# A minibinder against an HTH hxlR-type domain-containing protein

The target is a bacterial HTH hxlR-type domain-containing protein.

Target sequence: MEMSDKKLIQRKEPLRAGSIVETIYGCKWSLTVYSLLRDGINRPGEMVRSVEGLSAKVLNQCLKKNVEFGILGRNTFNELPPRVEYFVTPFGEKFLKILDQIEELNDQLEREQL

Starting binder sequence: SRVERLYAEARRLMEEVEKVPDKFKARFMRILFEPVERPVLNPRVADSVKIKILEQMIDFVKEFLREENQ

The predicted pose of the binder on its target:
Amino acid sequence: MEMSDKKLIQRKEPLRAGSIVETIYGCKWSLTVYSLLRDGINRPGEMVRSVEGLSAKVLNQCLKKNVEFGILGRNTFNELPPRVEYFVTPFGEKFLKILDQIEELNDQLEREQL
Amino acid sequence: SRVERLYAEARRLMEEVEKVPDKFKARFMRILFEPVERPVLNPRVADSVKIKILEQMIDFVKEFLREENQ
Repeated sequence: MEMSDKKLIQRKEPLRAGSIVETIYGCKWSLTVYSLLRDGINRPGEMVRSVEGLSAKVLNQCLKKNVEFGILGRNTFNELPPRVEYFVTPFGEKFLKILDQIEELNDQLEREQL
Repeated sequence: SRVERLYAEARRLMEEVEKVPDKFKARFMRILFEPVERPVLNPRVADSVKIKILEQMIDFVKEFLREENQ
């Protein structure tokens, strides 16, 4: 008998730059959302179902702040019920590159200074 | 040096960030610049790494200013 071993995505504690971003927004799930979008999971309902401990209310607050800042964009399609999808904007892609490099650099510096 | 010139350019662009009307976004950009600035000033970090992050930060700040000045 084969059982599903698929596990829910767990939030990773961010490094220095990611911690600053999430502190400003007051939403600890921003980096998790970016990771989901990179994996092609772009609908709020699917995000909630994919992540351990993430509620729809908290997710929607986090998405709203990221759209307001311009990191994410939001598409609404006229269906019943309406379909909503999120995406990383061109501005957001540049932002994420900086975060990735700062996190990689900080990780490397900490290993070298043991 | 190239690191010094890139760093000076990034600093000048951040002065323009302080002038944008959306002060919440300006504060966000300022706070993000701190973790970029710290490794640039660290003598243990290779110049090639400093150049890479500075060029990407400069490109990011320029795009921010372009969108805010529309």

All structures and effects described here are computed predictions, and binding has not been measured.

## Helices 2 and 3 against the target's helices

The first variant changes V to D at position 49 of the binder, and predicted affinity increases greatly over the starting design. Both side chains lie against target L105 from helix 3. Farther along, binder E67 gains contact with target F91, while binder E63 stops resting on target K94. These shifts do not explain so large a gain. The variant becomes the reference, the best design so far, on which further mutations are made.

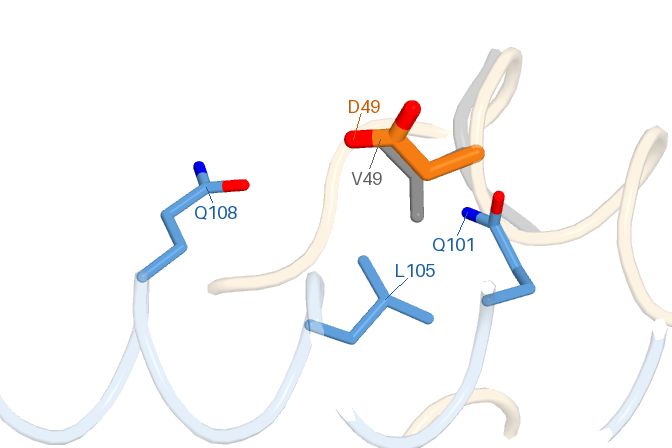
V to D at position 49, with the old side chain in gray, the new one in orange, and target Q101, L105 and Q108 in blue. In every panel, a dashed line is a polar contact in that particular model; the description keeps to bonds found in a majority of the models.

Combining V to F at position 36 with I to N at position 53 decreases predicted affinity sharply. In the reference, both residues meet target I102, one from each helix, and binder I53 also touches target Q101. The variant cannot be placed reliably on the target. Crowding by the ring or a polar amide in a nonpolar site could be responsible, and neither mutation is kept.

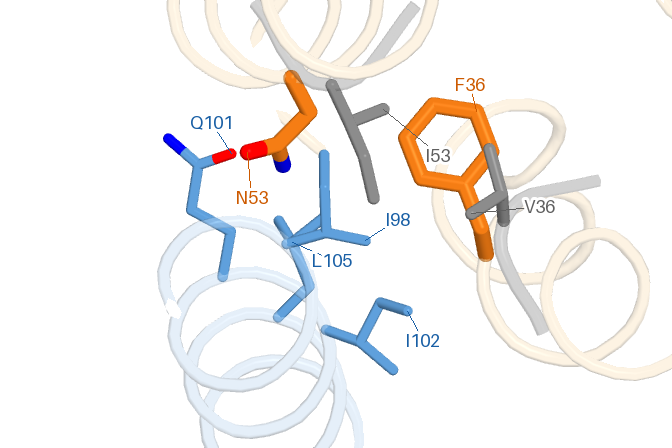
V to F at position 36 and I to N at position 53, with target I98, Q101, I102 and L105.

With K to Q at position 25, F to I at position 60 and E to Q at position 63, predicted affinity decreases. Binder Q25 only grazes target F69, where lysine rested, and binder Q63 trades contact with target F91 for a hydrogen bond to K94. Binder F60 spans target F91, K94, F95 and I98, but isoleucine misses I98. Looser nonpolar packing is a plausible cause, and the reference stands.

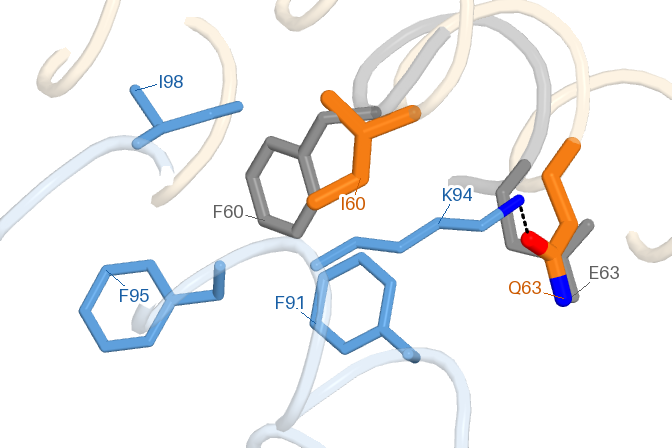
F to I at position 60 and E to Q at position 63, with target F91, K94, F95 and I98.

L to S at position 32, together with K to M at position 52, brings a large decrease in predicted affinity. Binder L32 bridges target F95 and I98, whereas the small, polar serine reaches only F95. Methionine gives up most of the lysine's contact with target Q101. A poorly covered hydrophobic patch may account for the loss, though either mutation could contribute. Both are dropped.

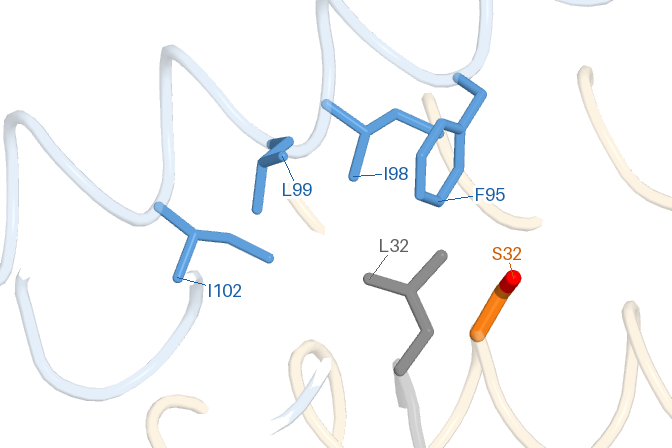
L to S at position 32, with target F95, I98, L99 and I102.

The next variant carries P to E at position 35 and E to D at position 63, and predicted affinity increases. Where proline touches target A17 and I102, glutamate lies against I20 and forms a salt bridge with R16. On helix 3, aspartate keeps the contact with target F91 and adds a salt bridge to K94. Each acid thus finds a positive partner, which may explain the gain. Both enter the reference.

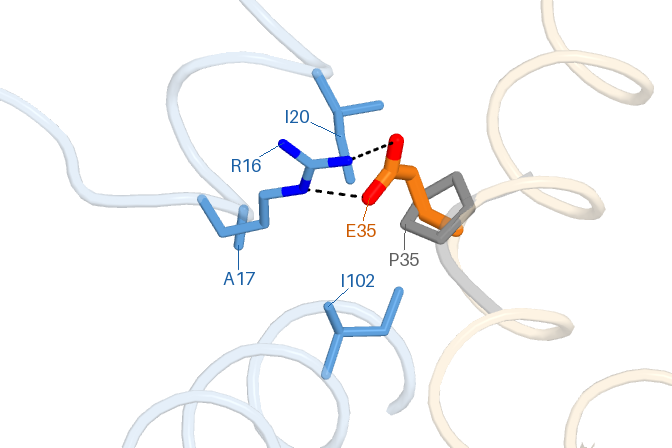
P to E at position 35, with target R16, A17, I20 and I102.

## The hydrophobic core and its margins

I to V at position 31, R to K at position 44 and I to L at position 53 together leave predicted affinity about the same. Position 31 still meets target I20 and I24, and position 53 still meets target Q101 and I102, as might be expected of swaps among aliphatic residues. In the binder's loop, the arginine's contact with target L114 gives way to a faint one with L109. The reference is retained.

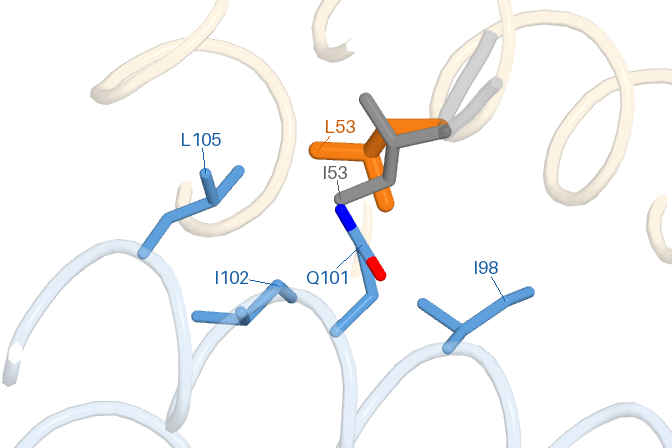
I to L at position 53, with target I98, Q101, I102 and L105.

When F to R at position 28 accompanies F to I at position 60, predicted affinity decreases. Binder F28 nestles among target I24, Y25, F69 and F95; arginine keeps only F69, adding a hydrogen bond to its backbone. Binder I60 here retains all the partners of the phenylalanine. This suggests that a charged chain at position 28 suits the largely aromatic site poorly, although the mutations are not separated. Neither is kept.

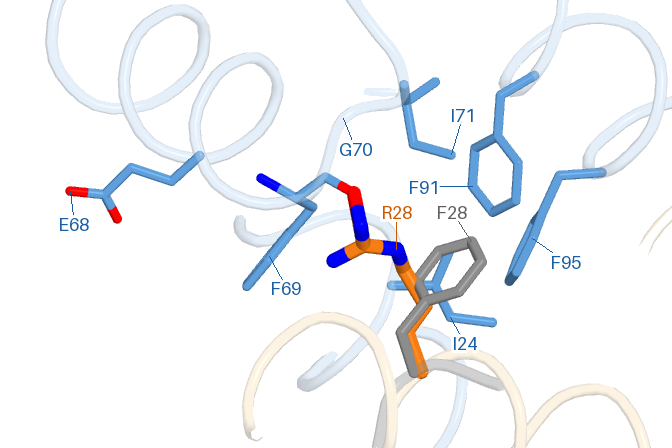
F to R at position 28, with the old binder laid onto the new pose near target I24, F69, F91 and F95.

Pairing I to L at position 31 with N to H at position 42 makes no appreciable difference to predicted affinity. Leucine covers target I20 and I24 as isoleucine does, and histidine takes over the loop's contact with target L109. Binder E35 also reaches target A17, without evident benefit, and the reference stays.

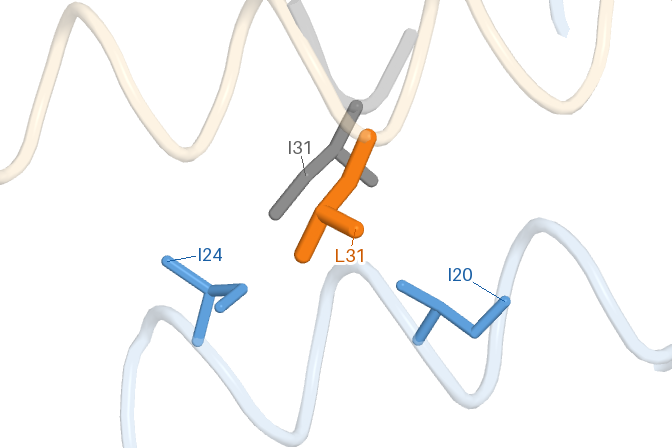
I to L at position 31, with target I20 and I24.

E to D at position 35 and D to R at position 59 jointly decrease predicted affinity. Binder D35, one methylene shorter than glutamate, loses the salt bridge to target R16 and only skims A17, I20 and I102. Binder D59 pairs with target K94, whereas arginine, positive like the lysine, finds no stable partner. Either broken ion pair could matter, and the variant is set aside.

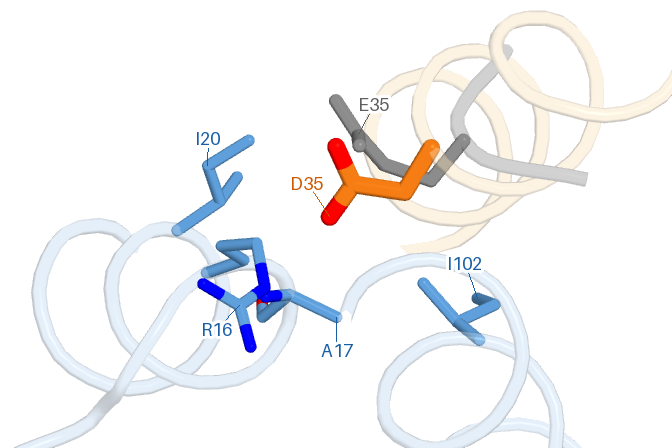
E to D at position 35, with target R16, A17, I20 and I102.

With K to Q at position 25 and F to K at position 60, predicted affinity decreases steeply. The prediction settles on no trustworthy arrangement, so new contacts cannot be read. In the reference, which stands, binder K25 rests on target F69 and binder F60 lies among target F91, K94, F95 and I98. Lysine at position 60 would bring charge into a mostly nonpolar site beside another lysine, a likely mismatch.

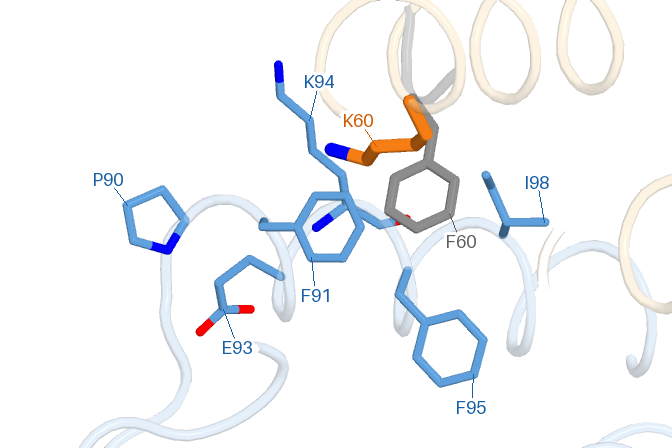
F to K at position 60, with the variant laid onto the earlier pose near target F91, K94, F95 and I98.

A variant with D to E at position 49, F to I at position 60 and D to N at position 63 shows a large decrease in predicted affinity. Its placement is also uncertain. It lengthens the side chain facing target L105, removes the ring beside target F91 and F95, and neutralizes a partner of target K94. The loss cannot be assigned to any one mutation, and none is carried forward.

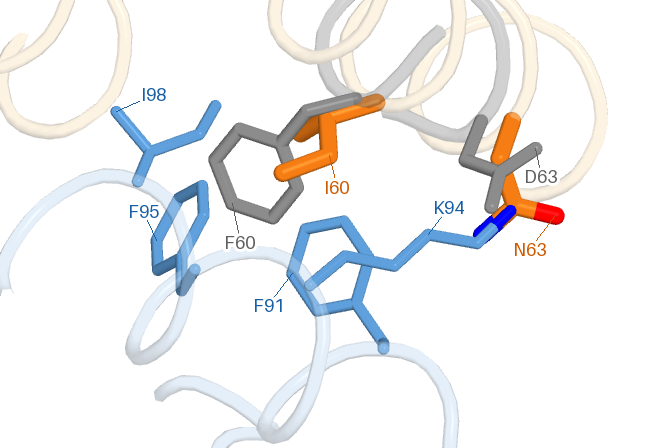
F to I at position 60 and D to N at position 63, with target F91, K94, F95 and I98.

On its own, I to R at position 31 leaves predicted affinity essentially unchanged. Arginine keeps contact with target I24 but loses I20. Tolerance of a charge suggests a partly exposed position, where the end of the side chain can reach water. The reference keeps isoleucine.

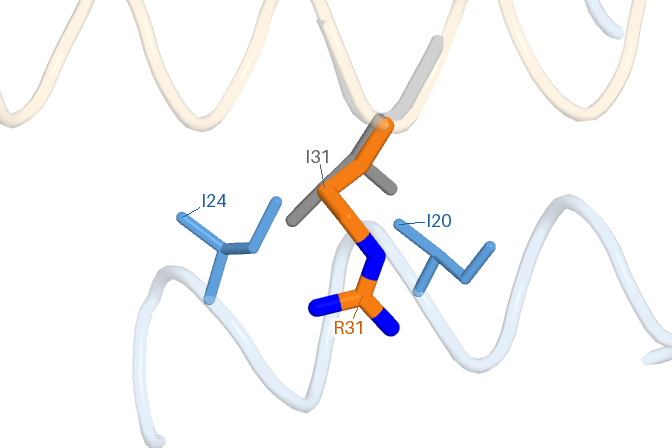
I to R at position 31, with target I20 and I24.

After Q to R at position 56, predicted affinity holds about level. Glutamine makes only glancing contact with target K97, I98 and Q101, while arginine lies against I98 and hydrogen bonds to Q101. The new bond may simply replace one made with water, and the mutation is not adopted.

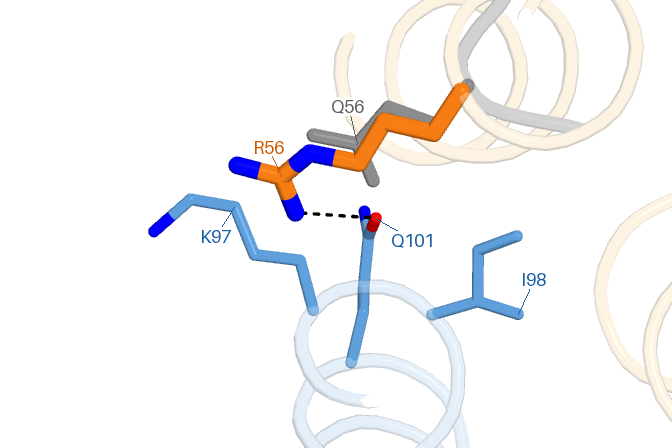
Q to R at position 56, with target K97, I98 and Q101.

## Helix 2 and the surface around target I102

F to L at position 24, combined with I to L at position 53, increases predicted affinity. Binder F24 touches target I24 and Y25, whereas leucine only brushes F69; position 53 keeps target Q101 and I102. Binder I31 gains target T23, and binder F28 loses target Y25. The contacts offer no clear explanation. The earlier neutral variant containing L53 hints that position 24 matters, without isolating it. Both leucines join the reference.

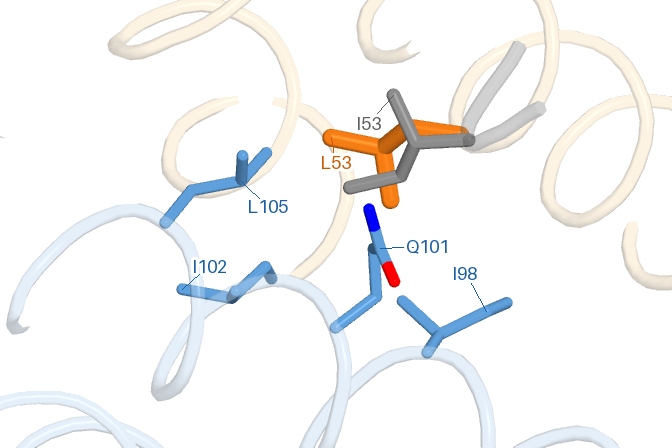
I to L at position 53, with target I98, Q101, I102 and L105.

The single mutation E to P at position 35 decreases predicted affinity. Proline touches target I20 and I102 but cannot form the salt bridge to R16, and binder L32 loses contact with target I98. Glutamate is therefore preferred in this setting, probably for its ion pair, and stays in the reference.

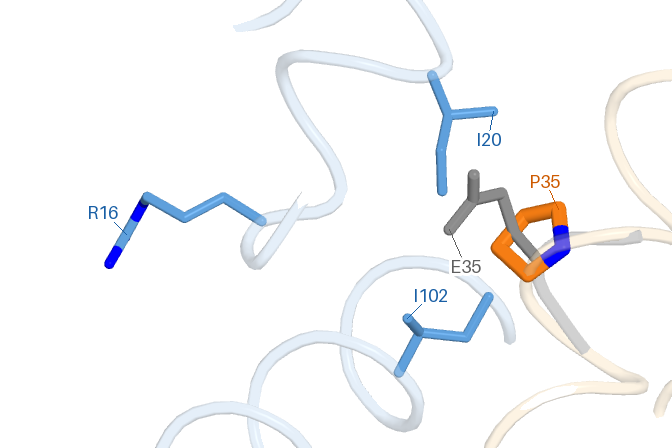
E to P at position 35, with target R16, I20 and I102.

With L to E at position 24, E to P at position 35 and P to L at position 39, predicted affinity increases. Binder E24 settles more closely against target F69, despite the like charge of target E68. Binder P35 gives up the salt bridge but meets target L15, I20 and I102. Binder L39 covers target I102 as well as the L105 that proline touched, and binder R38 no longer sits near the positive target R16. Added nonpolar packing and this relief of repulsion may outweigh the lost ion pair. All three mutations are kept.

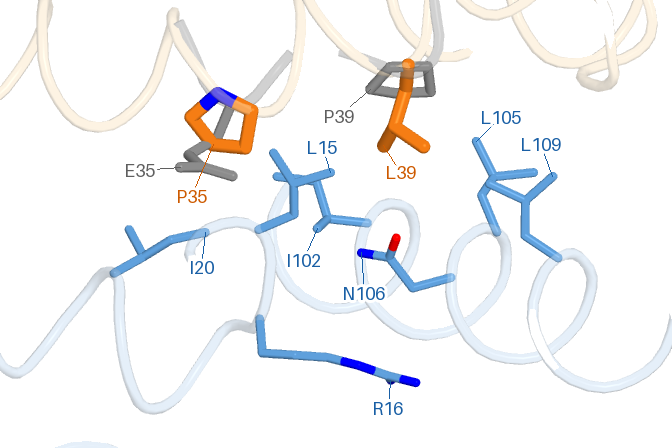
E to P at position 35 and P to L at position 39, with target L15, R16, I20, I102 and L105.

## The whole interface

This last variant is the best overall, with a confidently modelled interface and a predicted affinity far above that of the start. It differs from the starting binder by carrying E24, L39, D49, L53 and D63.

Final binder sequence: SRVERLYAEARRLMEEVEKVPDKEKARFMRILFEPVERLVLNPRVADSDKIKLLEQMIDFVKDFLREENQ

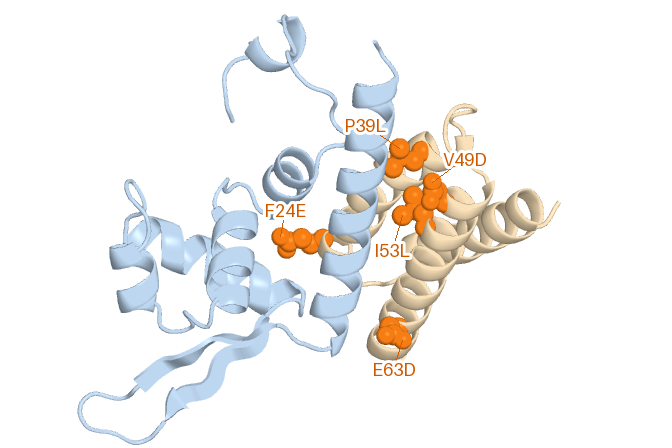
The final complex, with the target in pale blue, the binder in pale orange and side chains that differ from the start as orange spheres.

The predictions favor a hydrophobic core on binder helices 2 and 3. It has aromatic rings at position 28, against target I24, F69 and F95, and at position 60, against target F91, K94, F95 and I98. Leucine at position 32 bridges target F95 and I98, and aliphatic residues at positions 39 and 53 extend the cover over target Q101, I102 and L105.

Around this core, they favor aspartate at position 49, the clearest single gain, and acids at positions 59 and 63 to pair with target K94. At position 35, glutamate facing target R16 outperforms proline in a direct comparison, although proline serves alongside binder E24 and L39. Positions 31 and 56 tolerate the substitutions tried.

The predictions disfavor replacing either core ring, putting polar residues at positions 32 or 53, adding bulk at position 36, and removing the negative charges near target K94. Each of these cautions rests on variants with more than one mutation.